# Shaping a minibinder for a bacterial addiction module antidote protein

The target is a bacterial addiction module antidote protein.

Target sequence: MMKEEFKPFDAAEYLETVEDMAGYLDACLDEDTGDGMLVRLALKDIARAYGMTQIARDTGLGRESLYKALGRGGNPEFATIMKVIKALGLKLHASTA

Starting binder sequence: PSKEEILAERLIEELLKSETKTVEVENKKGYVVTLEIIDEISEDTYIVRVFLRKPGPPSLAGLFVAVIINGKLYAKPEQLKAFYNSLKKVLQN

A model of the two together, with the target as the first chain:
């Protein structure tokens, strides 16, 4: 029985419910340094778990464009981010830091 | 070097050569340590997400951001302590 086996990780595999997705996004918002990179990557992971094809349809973006927008080096317009959040059935709320 | 330090080095080595830019290690009790490259600053410096999970329902809420420089992980002192303690747990069977 091997004790140590290295394997790949995919955050999307851990996001089964809308509550999982919201909790994950909240954690990434808490950890984001202010440049939005963690938030974009969280939305990409959530979109992959939810259904990238469906989110692409709902936002009006192609699947590849959505991957690029939410991925490393992406700089999507804020309107794109809000469309993704809405398509995922999520809401943003503000609180003090 | 301690056993958890050796495991950390091996985990990072696997991460840096992985096609997915991810790696995790888990023991059979359900302790998991996960690393994911989210940015490459230079050929020896990476921004990574670290997920530390305990046995129980899976959750991604226990994450933090760290830096790998020349194959070594750097983070806030409490985060480094948690990282190495989690690797100790992974090594326990």
């Amino acid at each position: 029985m091997m004790k140590e086996e290295f394997k790949p990780f995919d955050a999307a595999e851990y996001l089964e419910t809308v509550e999982d997705m919201a909790g994950y996004l909240d954690a990434c918002l808490d950890e984001d340094t202010g440049d939005g990179m963690l938030v974009r990557l969280a939305l990409k992971d959530i979109a992959r778990a939810y259904g990238m094809t469906q989110i692409a349809r709902d936002t009006g973006l192609g699947r590849e464009s959505l991957y690029k927008a939410l991925g490393r080096g992406g700089n999507p317009e804020f309107a794109t981010i809000m469309k993704v959040i809405k398509a995922l059935g999520l809401k943003l709320h503000a609180s003090t830091a | 070097p301690s056993k958890e330090e050796i495991l950390a080095e091996r985990l990072i080595e696997e991460l840096l050569k992985s096609e997915t830019k991810t790696v995790e290690v888990e023991n059979k009790k359900g302790y998991v340590v996960t690393l994911e490259i989210i940015d490459e600053i230079s050929e020896d410096t990476y921004i990574v997400r670290v997920f530390l999970r305990k046995p129980g329902p899976p959750s991604l809420a226990g994450l933090f951001v760290a830096v790998i420089i020349n194959g070594k992980l750097y983070a806030k002192p409490e985060q480094l302590k948690a990282f190495y303690n989690s690797l100790k747990k992974v090594l326990q069977n």

Every complex described here is a computed model, so structures and binding outcomes alike are predictions, not measurements.

## The binder's strands and first helix

Q: What does p.Asp39Glu, in the second strand, do to the starting binder?

A: It is predicted to diminish binding, so the starting design remains the current lead. Binder Asp39 rests against target Met37, whereas the glutamate candidate cannot be placed reliably on the target. The replacement keeps the charge and adds one methylene group, and the contacts do not explain why that matters.

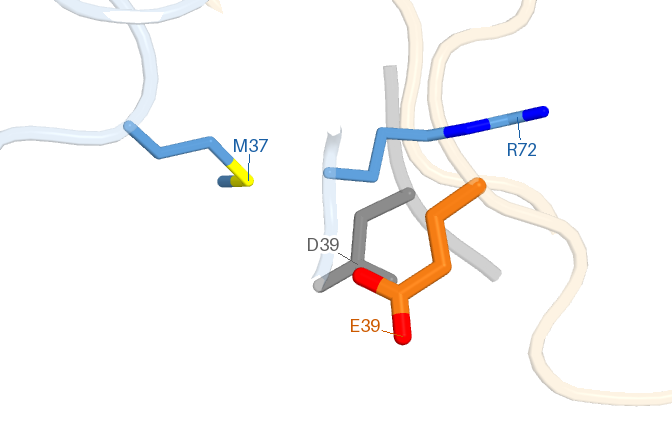
Binder p.Asp39Glu near target Met37 and Arg72, with the old side chain gray, the new one orange and target residues blue. Throughout, dashed lines are the polar contacts of just the one model drawn; a bond that most other predictions lack is treated as absent in the text.

Q: How does p.Val25Lys fare in the first strand?

A: By the model, this candidate is far less likely to bind. Binder Val25 sits against target Glu4 and Phe6, and with lysine no dependable complex emerges. Lysine could in principle pair with the glutamate, but a compact, nonpolar side chain seems a better neighbor for the phenyl ring.

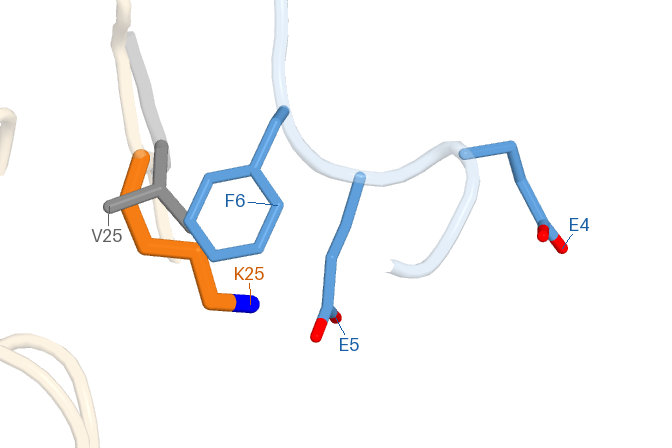
Binder p.Val25Lys beside target Glu4, Glu5 and Phe6.

Q: What happens with p.Leu7Trp in the first helix?

A: The calculation strongly disfavors it. Binder Leu7 also meets target Glu4 and Phe6, while the tryptophan candidate has no clear docking position. The broad indole ring is probably too bulky for a spot where the binder's helix and strand converge on the same target residues.

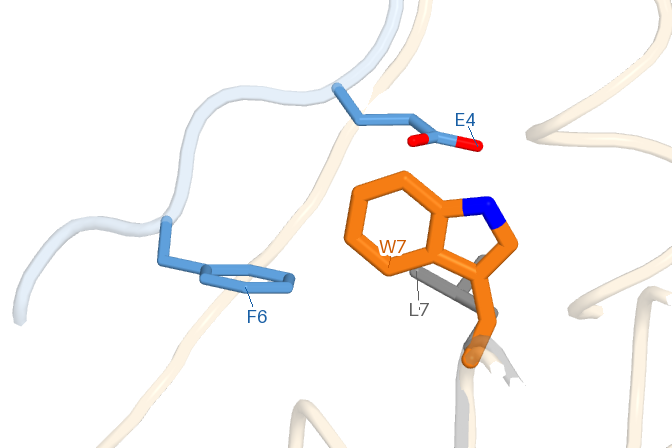
Binder p.Leu7Trp overlaid on the lead's pose, with target Glu4 and Phe6.

Q: And p.Ile38Phe, in the second strand?

A: Predicted binding diminishes sharply. Binder Ile38 makes hydrophobic contact with target Met37 and Leu41, and the arrangement becomes uncertain with phenylalanine. Both side chains are nonpolar, which suggests a problem of shape: a rigid, flat ring may not fit where a smaller branched chain does.

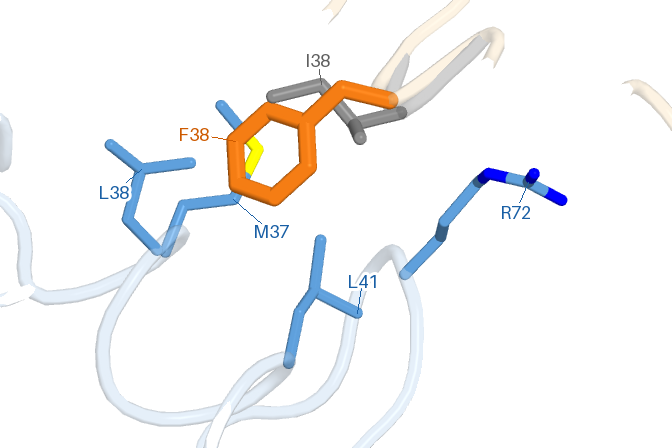
Binder p.Ile38Phe overlaid on the lead's pose, with target Met37, Leu38, Leu41 and Arg72.

Q: Back in the first helix, what is the effect of p.Arg10Met?

A: The model rates this candidate much less likely to bind. Binder Arg10 forms a salt bridge with target Glu4 and lies against target Phe6. Methionine yields no trustworthy complex. It offers a long nonpolar chain but no charge, so losing the ion pair is a plausible cause.

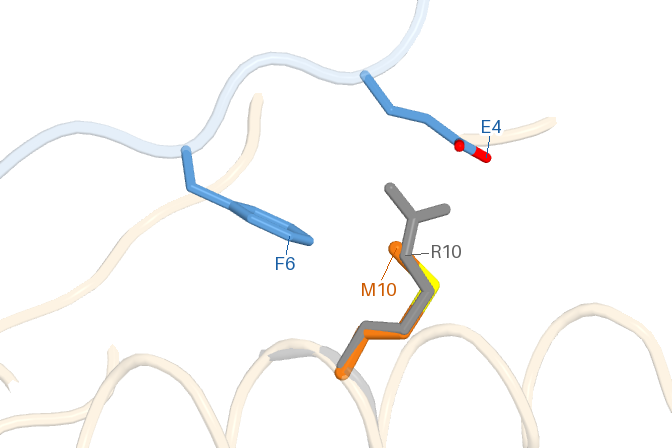
Binder p.Arg10Met overlaid on the lead's pose, with target Glu4 and Phe6.

Q: How does a polar replacement at the same position, p.Arg10Asn, compare with the current lead?

A: It is heavily disfavored by the calculation, and its placement is unresolved. Short and neutral, asparagine can supply neither arginine's charge for target Glu4 nor its long surface for target Phe6. Together, these two candidates suggest that the starting design benefits from both reach and positive charge here.

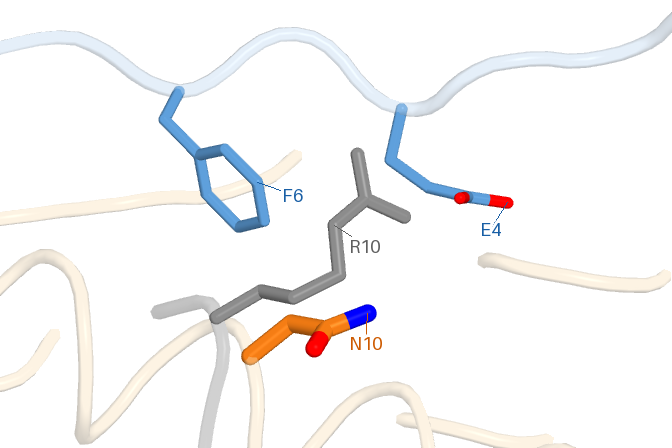
Binder p.Arg10Asn beside target Glu4 and Phe6.

## Around target Phe9, Tyr14 and Tyr24

Q: What follows from p.Arg53Thr in the third strand?

A: It is predicted to diminish binding greatly. Binder Arg53 lies along target Tyr14 and hydrogen bonds to it, while the threonine candidate finds no convincing fit. Threonine suits a strand well, but it may be too small and polar to cover the tyrosine ring.

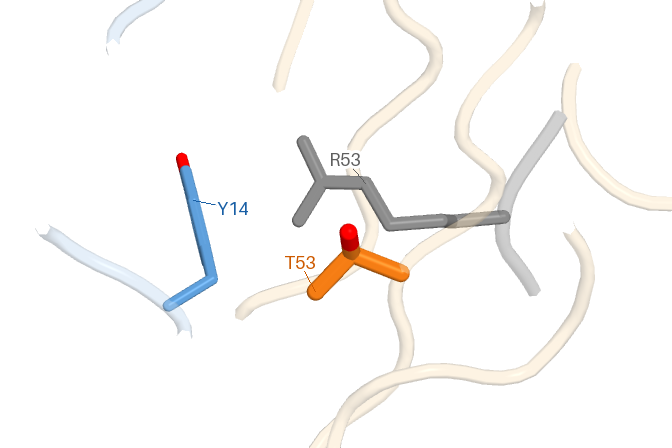
Binder p.Arg53Thr next to target Tyr14.

Q: How does the loop replacement p.Leu60Tyr turn out?

A: Binding becomes far less likely, by the model. Binder Leu60 nestles among target Phe9, Ala11, Tyr14, Leu15 and Tyr24. No reliable structure shows where tyrosine would go, but its larger ring and polar hydroxyl are probably hard to accommodate in this mostly hydrophobic patch.

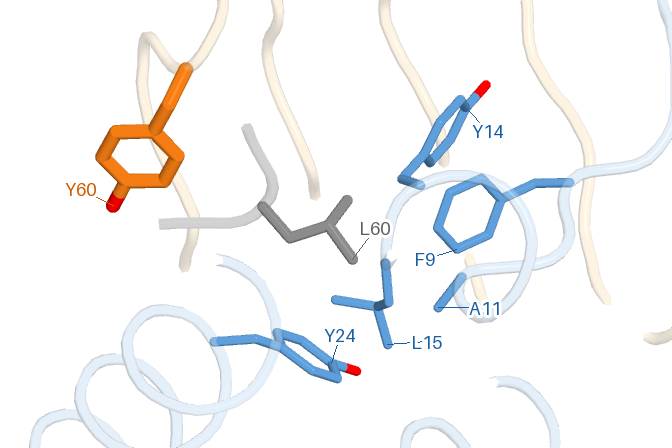
Binder p.Leu60Tyr overlaid on the lead's pose, with target Phe9, Ala11, Tyr14, Leu15 and Tyr24.

Q: What if p.Val23Glu, p.Glu24Arg and p.Val25Leu in the first strand come with p.Phe64His in the fourth?

A: The calculation strongly disfavors the combination and cannot settle on a complex. In the current lead, binder Val23 and Val25 touch target Phe6. Binder Glu24 pairs backbone to backbone with target Lys7 and hydrogen bonds to target Tyr14, while binder Phe64 only grazes target Glu31. A charge beside the phenyl ring, or arginine near the target's lysine, could be costly, but no single replacement can be blamed.

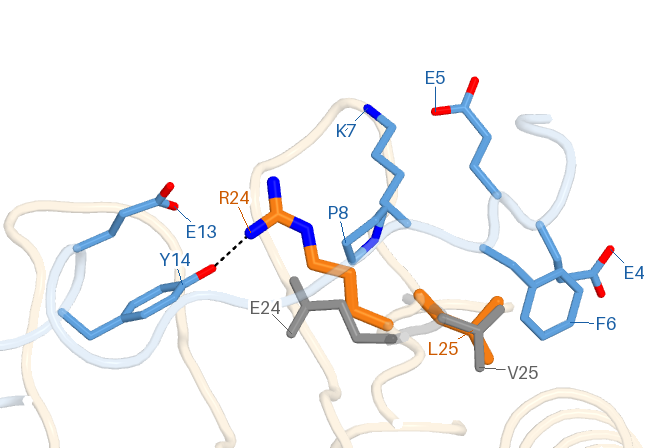
Binder p.Glu24Arg and p.Val25Leu, with target residues including Glu4, Phe6, Lys7 and Tyr14.

Q: What does p.Thr34Ala do in the second strand?

A: It is predicted to boost binding greatly, and this candidate becomes the current lead. Binder Ala34 touches target Phe9, just as threonine does. A lone methyl group may let that ring settle more comfortably, with no hydroxyl to bury.

Other contacts shift too. Binder Glu24 gains a salt bridge with target Lys7, and binder Leu63 reaches target Cys28. Meanwhile, binder Arg53 loses its hydrogen bond to target Tyr14, and binder Leu60 lets go of target Phe9 and Ala11.

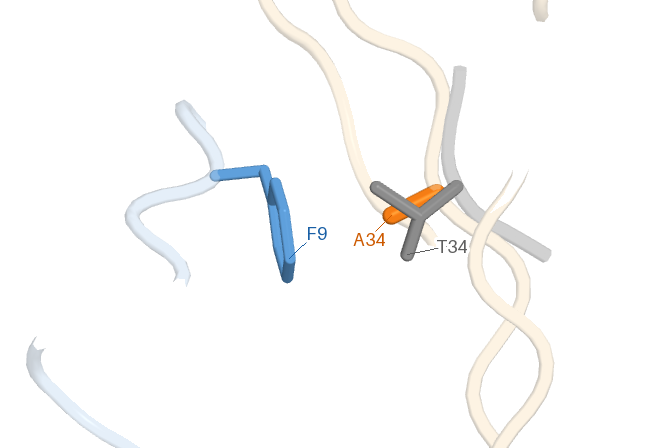
Binder p.Thr34Ala next to target Phe9.

Q: With binder Ala34 in place, how does p.Arg53Ile fare?

A: The calculation favors it, making it the current lead. Binder Arg53 now only leans on target Tyr14, whereas isoleucine contacts both Tyr14 and Phe9. Isoleucine is branched like threonine but larger and wholly nonpolar, which may explain their different outcomes, although they are tested in different backgrounds.

Binder Val32 also meets target Tyr14, and backbone hydrogen bonds link binder Ser59 to target Asp20 and binder Val65 to target Glu31. Binder Ile38 and Leu91 loosen their contacts with target Leu41 and Glu4, respectively.

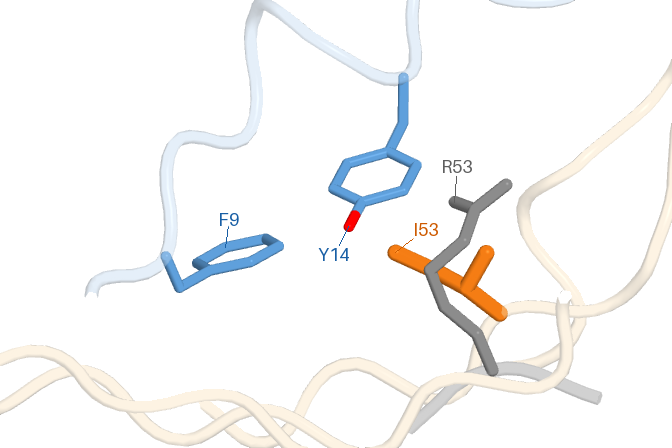
Binder p.Arg53Ile with target Phe9 and Tyr14.

Q: Returning to the loop, what comes of p.Leu60Asn?

A: This candidate is far less likely to bind, according to the model. Binder Leu60 rests on target Tyr24, but asparagine keeps no lasting contact with the target. The hydrogen bond from binder Ser59 to target Asp20 disappears, as does the contact between binder Leu63 and target Glu31. Alongside the tyrosine result, this suggests that a medium-sized aliphatic side chain anchors the loop.

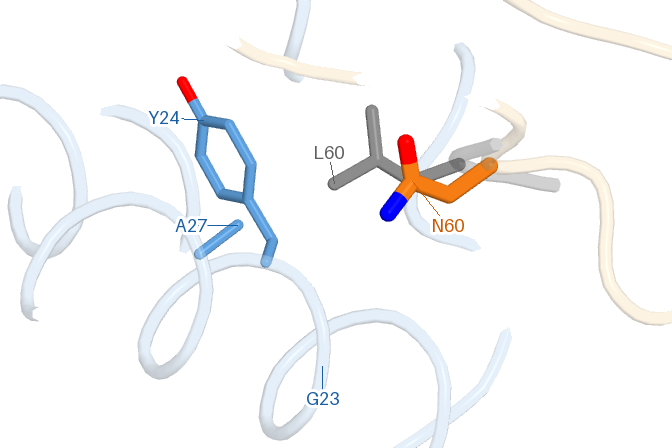
Binder p.Leu60Asn near target Gly23, Tyr24 and Ala27.

## Across the binder's sheet and helices

Q: What does p.Asp39Glu do in the present background?

A: Predicted binding is essentially unchanged, and the current lead stays. Binder Asp39 here forms a salt bridge with target Arg72, while glutamate has no consistent partner. The target arginine instead pairs with binder Glu36 and trades a backbone hydrogen bond with binder Ile38 for one with Ile37. These gains and losses may cancel.

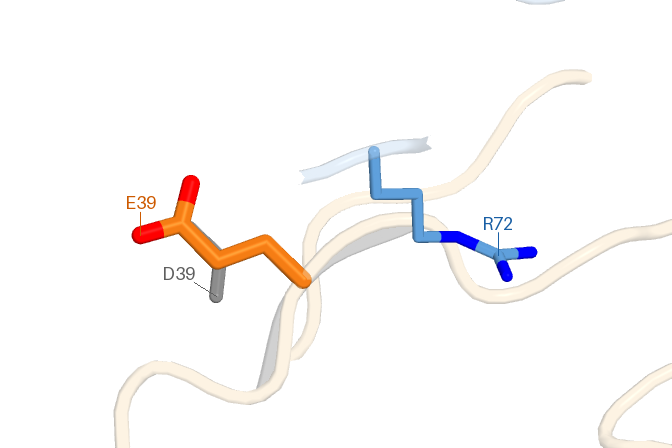
Binder p.Asp39Glu near target Arg72.

Q: How do p.Leu7Val and p.Leu91Phe in the helices fare together with p.Glu24Leu and p.Arg49Met in the sheet?

A: The set is predicted to boost binding, and all four replacements enter the current lead. Binder Leu24 keeps the backbone hydrogen bond with target Lys7 and lies along target Lys7, Pro8 and Phe9, giving up glutamate's salt bridge to Lys7 and hydrogen bond to Tyr14. Binder Met49 retains contact with target Leu38 but lacks arginine's hydrogen bond to target Tyr24 and salt bridge with target Asp45.

Binder Val7 still touches target Glu4 but no longer Phe6, and binder Phe91, like the leucine it replaces, only brushes Glu4. Elsewhere, binder Phe51 gains target Ala11, and binder Leu63 loses target Glu31. Nonpolar side chains may suit this surface better than charges that must shed water, though the individual contributions cannot be separated.

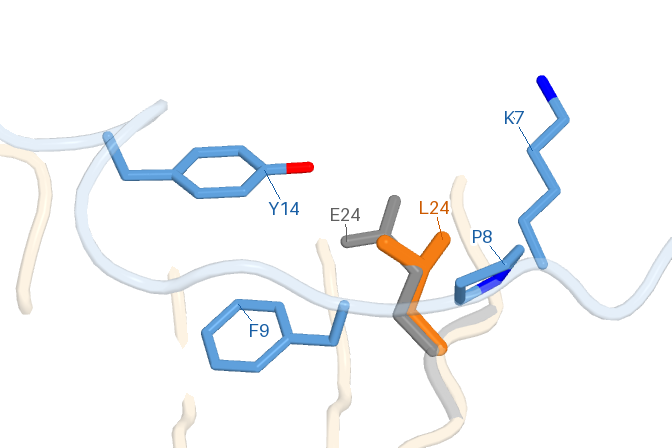
Binder p.Glu24Leu with target Lys7, Pro8, Phe9 and Tyr14.

Q: What is the effect of p.Asn85Asp in the second helix?

A: The calculation shows no real preference, so the replacement is not carried forward. Neither side chain at binder position 85 stays in touch with the target, which probably explains why the added negative charge matters so little.

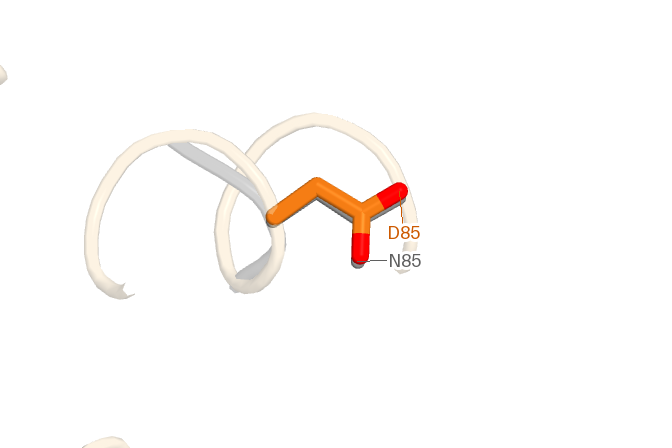
Binder p.Asn85Asp, with no target residue close enough to be drawn.

Q: What happens when p.Leu11Arg in the first helix joins p.Glu36Ile, p.Ile37Val and p.Ile38Ala in the second strand?

A: The model finds binding much less likely and gives no dependable arrangement. In the current lead, binder Leu11 presses on target Phe6, and binder Ile38 contacts target Met37 and makes a backbone hydrogen bond to target Arg72. Binder Glu36 and Ile37 only skim target Phe9 and Arg72, respectively. Putting a charge in place of leucine and trimming isoleucine to alanine could both erode hydrophobic contact, but neither is tested alone.

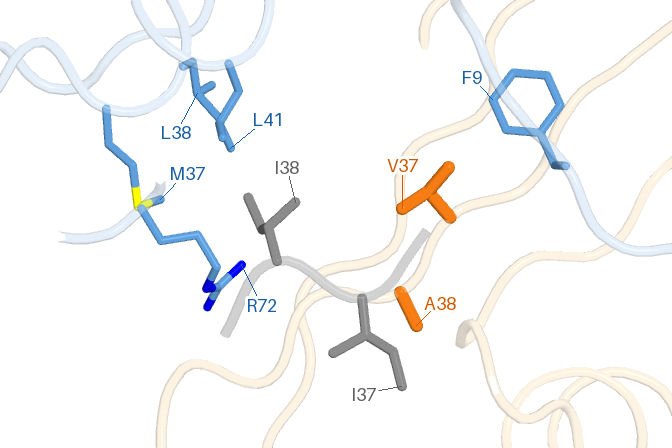
Binder p.Ile38Ala and p.Ile37Val overlaid on the lead's pose, with target Phe9, Met37, Leu38, Leu41 and Arg72.

Q: How about p.Thr22Ile, p.Ala34Trp and p.Asp39Glu in the strands, plus p.Leu60Ser in the loop?

A: Together they diminish predicted binding steeply and leave the complex ill defined. In the current lead, binder Thr22 hydrogen bonds to the backbone of target Phe9, which binder Ala34 also touches. Binder Leu60 meets target Tyr24, and binder Asp39 scarcely reaches target Arg72. Isoleucine lacks threonine's hydroxyl, tryptophan may crowd the phenyl ring, and serine offers little nonpolar surface. Any of these could contribute.

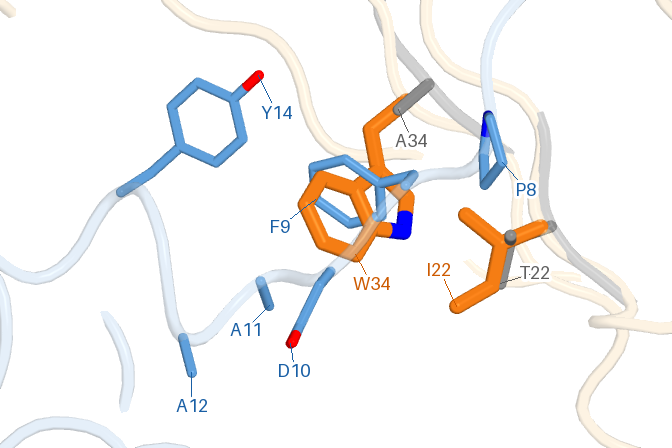
Binder p.Thr22Ile and p.Ala34Trp overlaid on the lead's pose, with target residues including Pro8, Phe9, Ala11 and Tyr14.

Q: What does p.Asp39Glu do to the current lead on its own?

A: The candidate is about as likely to bind, by the model, and aspartate stays. Either side chain makes only glancing contact with target Arg72, and a new salt bridge between that arginine and binder Glu36 brings no evident benefit. This points to the other three replacements, singly or together, as the source of the preceding candidate's decline.

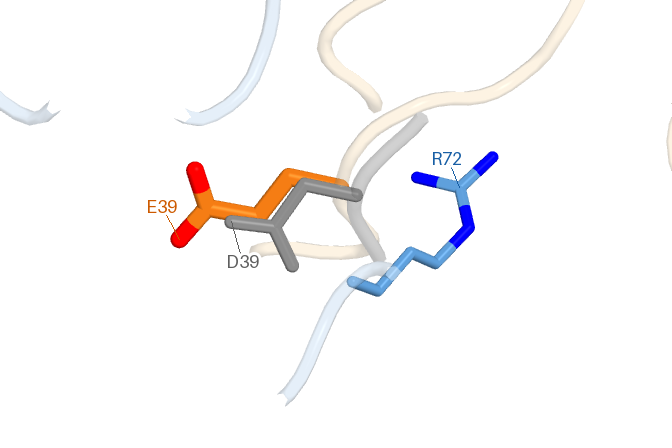
Binder p.Asp39Glu alongside target Arg72.

## The whole interface

The best design overall carries p.Leu7Val, p.Glu24Leu, p.Thr34Ala, p.Arg49Met, p.Arg53Ile and p.Leu91Phe. Its interface is modeled with confidence, and it is predicted to be far more likely to bind than the starting design.

Final binder sequence: PSKEEIVAERLIEELLKSETKTVLVENKKGYVVALEIIDEISEDTYIVMVFLIKPGPPSLAGLFVAVIINGKLYAKPEQLKAFYNSLKKVFQN

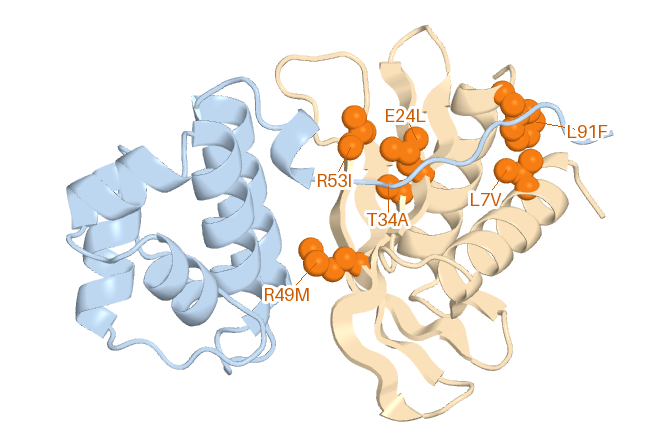
The whole final complex, with the target pale blue, the binder pale orange and side chains that differ from the start as orange spheres.

The predictions favor a binder that fits closely around the target's aromatic rings. Binder Arg10, Leu11, Glu14, Val23 and Val25 surround target Phe6. Here the calculation prefers arginine at binder position 10, although its initial salt bridge is absent from the final model, and modest aliphatic side chains at 7 and 25. Next door, binder Thr22 and the backbone of Leu24 hydrogen bond to the target's main chain.

Around target Phe9, Tyr14 and Tyr24, the favored surface is nonpolar and carefully sized. The clearest evidence supports a small alanine at binder position 34, a branched isoleucine at 53 and leucine at 60, with binder Phe51 and Leu63 completing the patch. Binder Ile38 and Met49 extend the hydrophobic contact to target Met37 and Leu38.

The predictions argue against bulky aromatics at binder positions 7, 38 and 60, lysine at 25, methionine or asparagine at 10, and short polar side chains at 53 and 60. The acidic replacements at peripheral positions 39 and 85 offer no predicted gain.